The site considered here, on the divalent-cation tolerance protein CutA, poses a problem of mixed chemistry. Its helices and loops place leucine and phenylalanine side chains among charged groups and exposed backbone, so a binder must cover nonpolar surface while still supplying partners for the polar atoms around it. All structures and outcomes described below are computational predictions, and none is an experimental measurement.

Target sequence: MTHQTKLIYVFWMCREKQEAKKIIRGLLDQRLIACASIFPEVESIYRWEGKIEESQEVKVILKTTLKHFGAAQSYIQKHCSYEVPEILQVDIAQGNPRYLSWVVQETSFSDHS

Starting sequence of the 70-residue minibinder: SRRALRRLRRILQRMSDDELIAGHDIVRRAYIAAREAGDTRRARRLRAIGRVFDYVQDGPSEEDRRRENQ

The starting design engages CutA mainly through its second and third helices. Binder H24, Y31, R47 and R51 gather around target F109, while binder D54 and D58 form salt bridges with target K67. Further along helix 2, binder R28 and I32 meet target Q30, and binder R35 pairs with target D29. Each design is compared with the parent sequence, meaning the best one found up to that point.

## Design 1: positions 20 and 57

The double substitution L20->M/Q57->E ranks worse than the parent sequence. In the parent, binder L20 of helix 2 grazes target H3, and Q57 of helix 3 rests against target K67. Glutamate might be expected to suit a neighbouring lysine, but the variant yields no reliable binding pose, and the effects of the two substitutions cannot be separated.

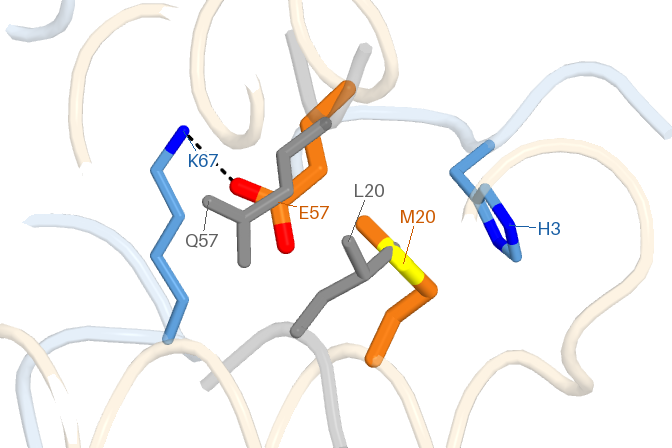
L20->M/Q57->E near target H3 and K67, with old side chains in gray, new ones in orange and target residues in blue. Throughout, dashed lines are the polar contacts of just the one model drawn; the text follows the consensus of the predictions, so the two can differ.

## Design 2: position 16

S16->G is predicted to be tolerated, with essentially no change in rank. Neither residue at this binder loop position makes lasting contact with CutA. A distant salt bridge between binder R67 and target D111 disappears without evident cost, and the parent is retained.

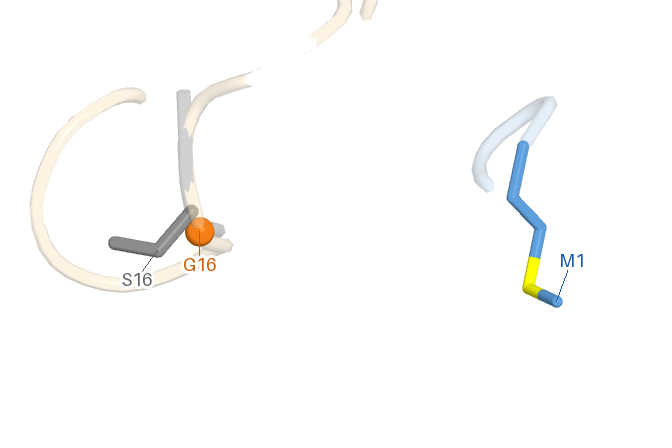
S16->G beside target M1.

## Design 3: position 28

With R28->K, predicted affinity decreases sharply. The arginine, in binder helix 2, hydrogen bonds to target Q30 and lies against target L32. Lysine keeps the charge but has less reach and fewer hydrogen-bond donors, which may matter in this background, although the model cannot place the variant well enough to show it.

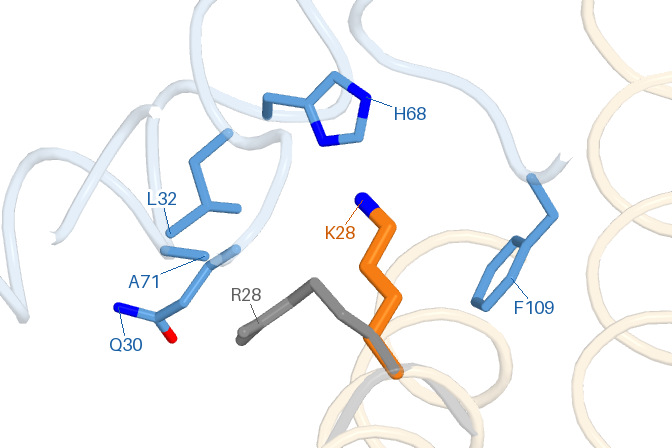
R28->K laid onto the parent pose, near target Q30, L32 and F109.

## Design 4: positions 28 and 57

R28->K/Q57->M ranks better and becomes the parent sequence. Binder K28 now hydrogen bonds to the backbone of target Q30 and R31 and packs against L32 and F109. M57, like the glutamine before it, leans on target K67, perhaps making a better partner for that lysine's hydrocarbon stem. Binder H24 and D25 also gain hydrogen bonds to the backbone of target K67 and A71, respectively.

Only M57 distinguishes this design from the previous one, so it makes the difference when K28 is present. Whether K28 itself adds anything remains open, since M57 is not tested alone.

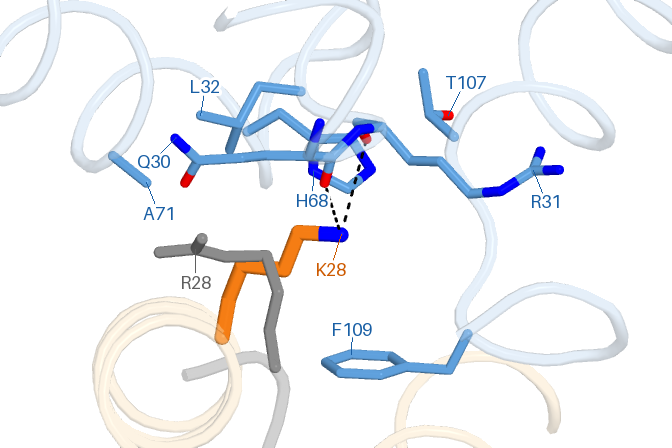
R28->K among target Q30, R31, L32 and F109.

## Design 5: positions 32 and 62

I32->V/E62->D is predicted to be severely damaging. In the parent, I32 of binder helix 2 sits against target Q30 and L32, whereas E62 of helix 4 has no persistent partner on CutA. Both substitutions shorten a side chain, and no dependable pose results. The contacts point to position 32, though this design cannot establish that.

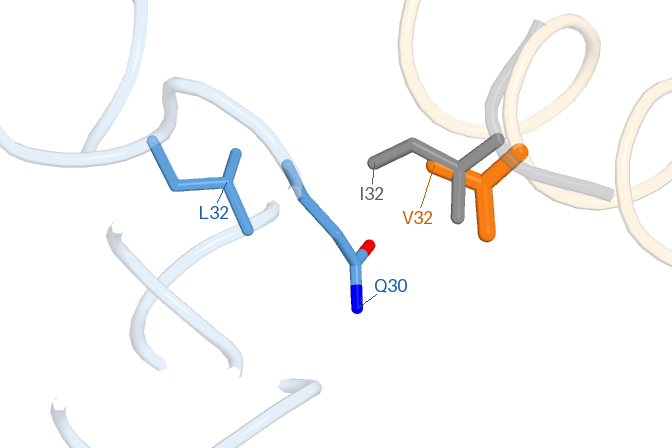
I32->V laid onto the parent pose, beside target Q30 and L32.

## Design 6: position 32

I32->V alone also ranks far worse, again without a credible pose. It is therefore sufficient to produce a large loss with no change at position 62. Valine is just one carbon smaller than isoleucine, which suggests that packing against target Q30 and L32 depends on a close fit.

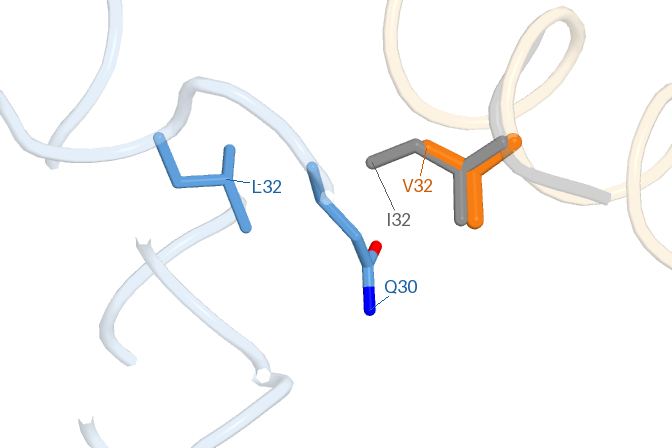
The single substitution I32->V laid onto the parent pose, with target Q30 and L32.

## Design 7: position 28

Predicted affinity decreases with K28->W. The indole spreads across target R31, H68, T107, S108 and F109 and keeps the hydrogen bond to the Q30 backbone, but gives up lysine's bond to R31 and its packing on L32. Binder H24 and D25 lose their bonds to the target backbone, and binder R35 comes near the like-charged target R31. The bulky ring appears to gain contact at its neighbours' expense.

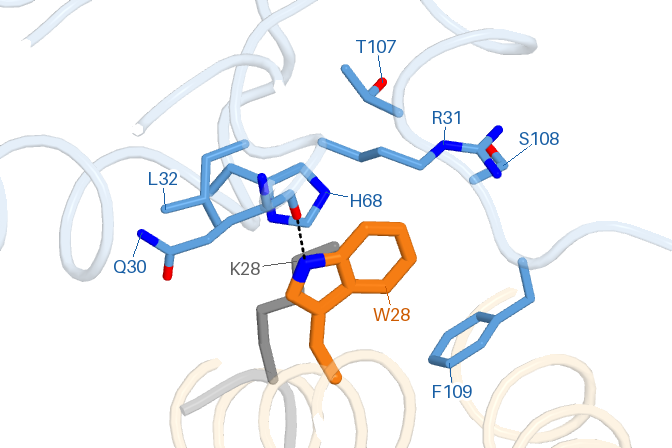
K28->W surrounded by target Q30, R31, H68 and F109.

## Design 8: position 25

D25->I causes a large drop in predicted affinity. The aspartate, in binder helix 2, hydrogen bonds to the backbone of target A71, whereas isoleucine can only rest against that residue. Binder K28 also loses its bond to target Q30, and binder H24 its contact with F109. The polar interaction plausibly helps hold this stretch of helix in register.

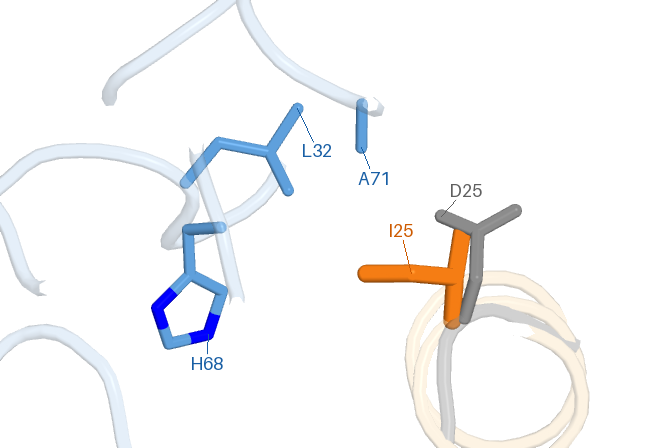
D25->I near target L32, H68 and A71, with the old binder laid onto the new pose.

## Design 9: position 24

The H24->D design ranks far below the parent sequence. In helix 2, histidine packs against target K67 and F109 and hydrogen bonds to the K67 backbone. Aspartate keeps only the packing on K67, and new polar contacts from binder R35 and R51 do not compensate. A small, charged group is probably a poor replacement for a ring next to F109.

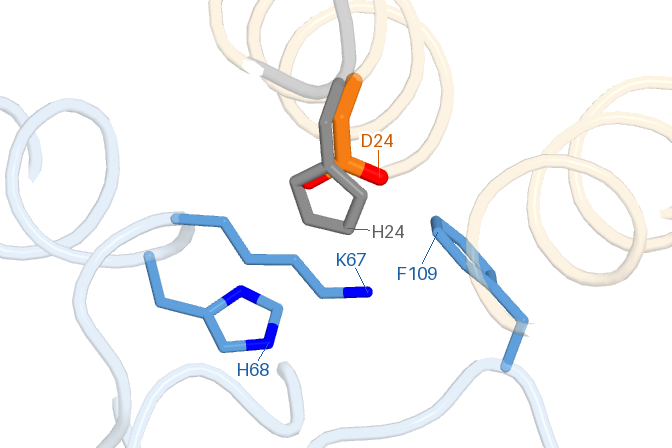
H24->D beside target K67, H68 and F109.

## Design 10: position 55

Y55->E is predicted to be highly damaging. This tyrosine in binder helix 3 has no stable contact with CutA, and the variant cannot be docked with confidence, so the contacts offer no explanation. The ring may support the binder's own fold.

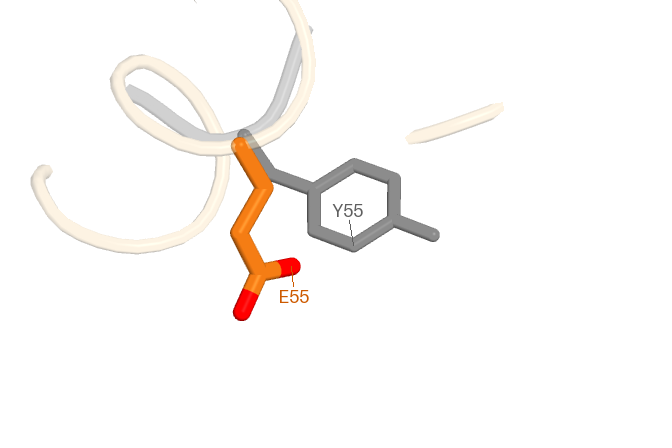
Y55->E laid onto the parent pose, with no target residue close enough to draw.

## Design 11: position 63

Predicted affinity decreases steeply with E63->D. The glutamate, in binder helix 4, only brushes target S110 and D111, and the shorter aspartate keeps no regular contact. The pose shifts, and binder R51 leaves target S110. So small a local change does not readily account for the size of the loss.

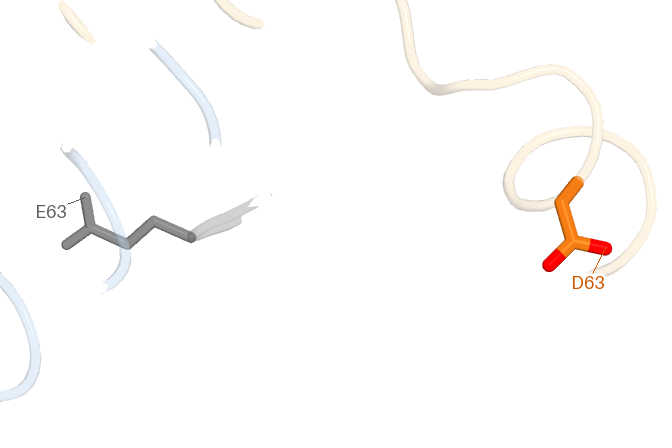
E63->D with the old binder laid onto the new pose and no target residue in range.

## Design 12: positions 28 and 31

K28->Y/Y31->F ranks worse than the parent. Binder Y28 preserves lysine's backbone hydrogen bonds and additionally reaches target H68 and H112, while binder F31 stays on target F109 and also touches H112. However, binder H24 and D25 lose their backbone bonds, and binder I32 separates from target L32. The pattern recalls tryptophan at position 28, although either substitution could contribute.

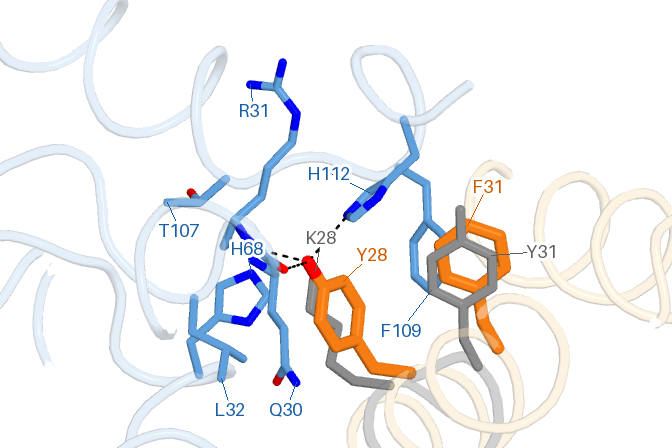
K28->Y/Y31->F near target Q30, R31, F109 and H112.

## Design 13: position 15

M15->L is predicted to be advantageous and is carried forward. This binder loop residue hardly reaches CutA, with methionine skimming target M1 and leucine skimming H3. Elsewhere, binder I21 regains target K67, and binder R35 forms a salt bridge and a backbone hydrogen bond with target D29, although binder H24 slips off F109. The benefit is probably indirect, perhaps through the seating of helix 2.

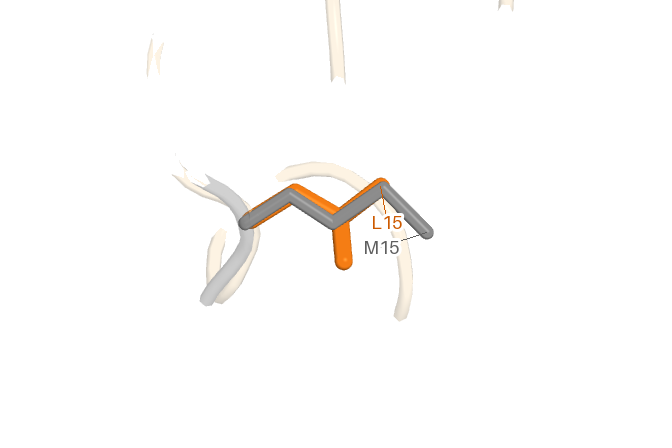
M15->L, with no target residue near enough to be shown.

## Design 14: position 50

With G50->Y, the design ranks far worse. The glycine in binder helix 3 lies just within reach of target F109, and the variant has no trustworthy pose. A likely reading is that the absence of a side chain leaves room for the target's ring, space that tyrosine would crowd.

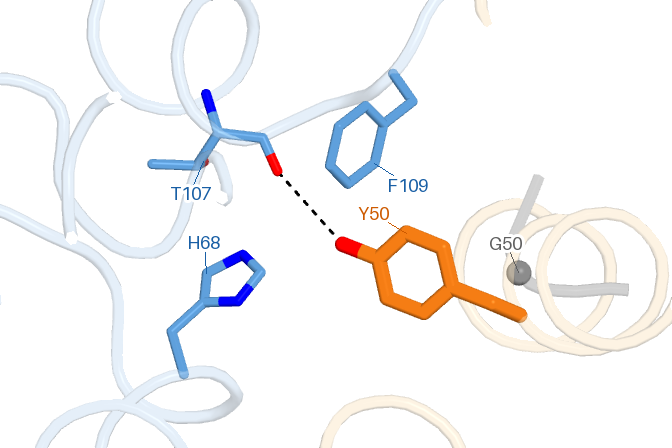
G50->Y near target H68, T107 and F109.

## Design 15: positions 17 and 28

D17->E/K28->Y strongly decreases predicted affinity. In helix 2, binder D17 hydrogen bonds to target H3, whereas the longer glutamate forms a salt bridge with target K6 instead. Y28 again reaches target H112, and again binder H24 loses its backbone bond and binder I32 its contact with target L32. The cost cannot be apportioned, but every design with an aromatic residue at position 28 ranks below its parent.

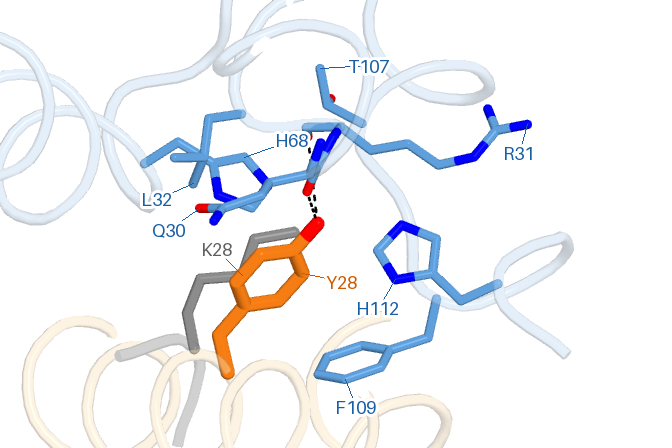
K28->Y among target Q30, R31, L32, F109 and H112.

## Design 16: position 24

Predicted affinity increases with H24->F, which is adopted. Phenylalanine cannot make histidine's hydrogen bond to the backbone of target K67, but it keeps the packing on K67 and H68 and restores contact with target F109. Taken with the aspartate result, this suggests that a ring filling the space matters more here than the hydrogen bond.

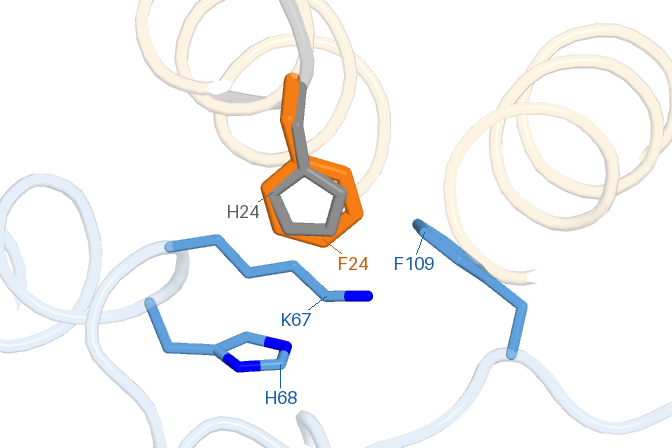
H24->F against target K67, H68 and F109.

## Design 17: position 32

I32->Y ranks far worse than the parent sequence. Tyrosine gains a hydrogen bond to the backbone of target Q30 but gives up isoleucine's packing on target L32. Binder D25 and K28 also lose their bonds to the backbone of target A71 and Q30, respectively. Since both a smaller and a larger residue fare badly, this position seems to select for shape.

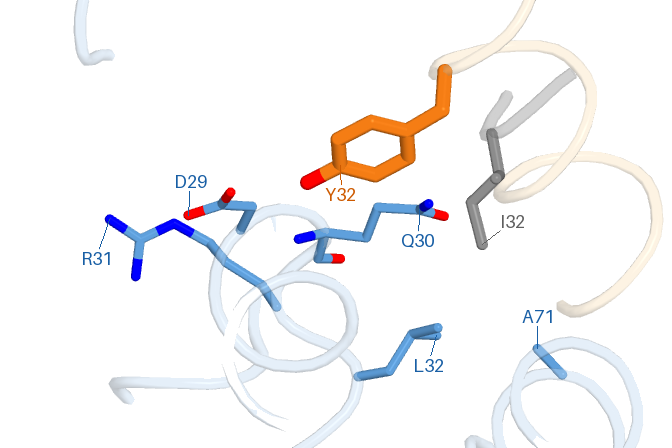
I32->Y near target D29, Q30, R31 and L32.

## What the predictions favor

The best design overall is design 16, which carries M15->L/H24->F/R28->K/Q57->M. It ranks far better than the starting design, and its interface is predicted with confidence.

Final sequence: SRRALRRLRRILQRLSDDELIAGFDIVKRAYIAAREAGDTRRARRLRAIGRVFDYVMDGPSEEDRRRENQ

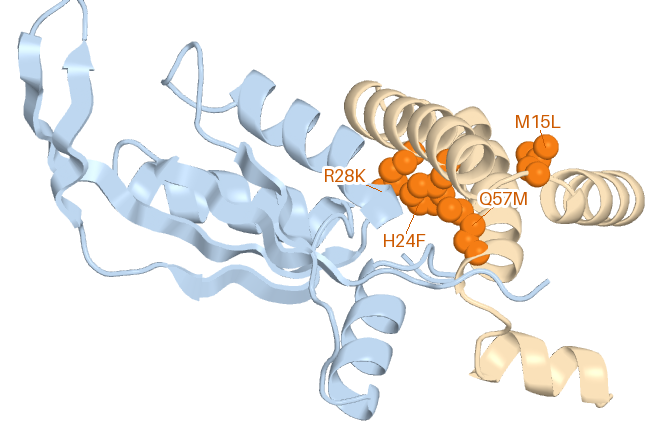
The final complex, with the target in pale blue, the binder in pale orange and side chains that differ from the start as orange spheres.

The modelled interface centres on target F109 and K67. Around F109, the predictions favor phenylalanine at binder position 24, accompanied by Y31, R47 and R51, with glycine leaving room at position 50. Target K67 is met by the carboxylates of binder D54 and D58 and by nonpolar packing from I21, F24 and M57. Along helix 2, the preferred residues are aspartate at 25 for the target A71 backbone, isoleucine at 32 for target L32, and a slender lysine at 28, provided M57 accompanies it. Binder D17 and R35 add polar links to target H3 and D29.

The predictions disfavor aromatic bulk at binder positions 28, 32 and 50, valine at 32, aspartate at 24 and isoleucine at 25. They also favor L15 and the retention of Y55 and E63, although these scarcely contact CutA, if at all. On this surface, additional contacts tend not to raise predicted affinity when they disturb the existing fit of helix 2.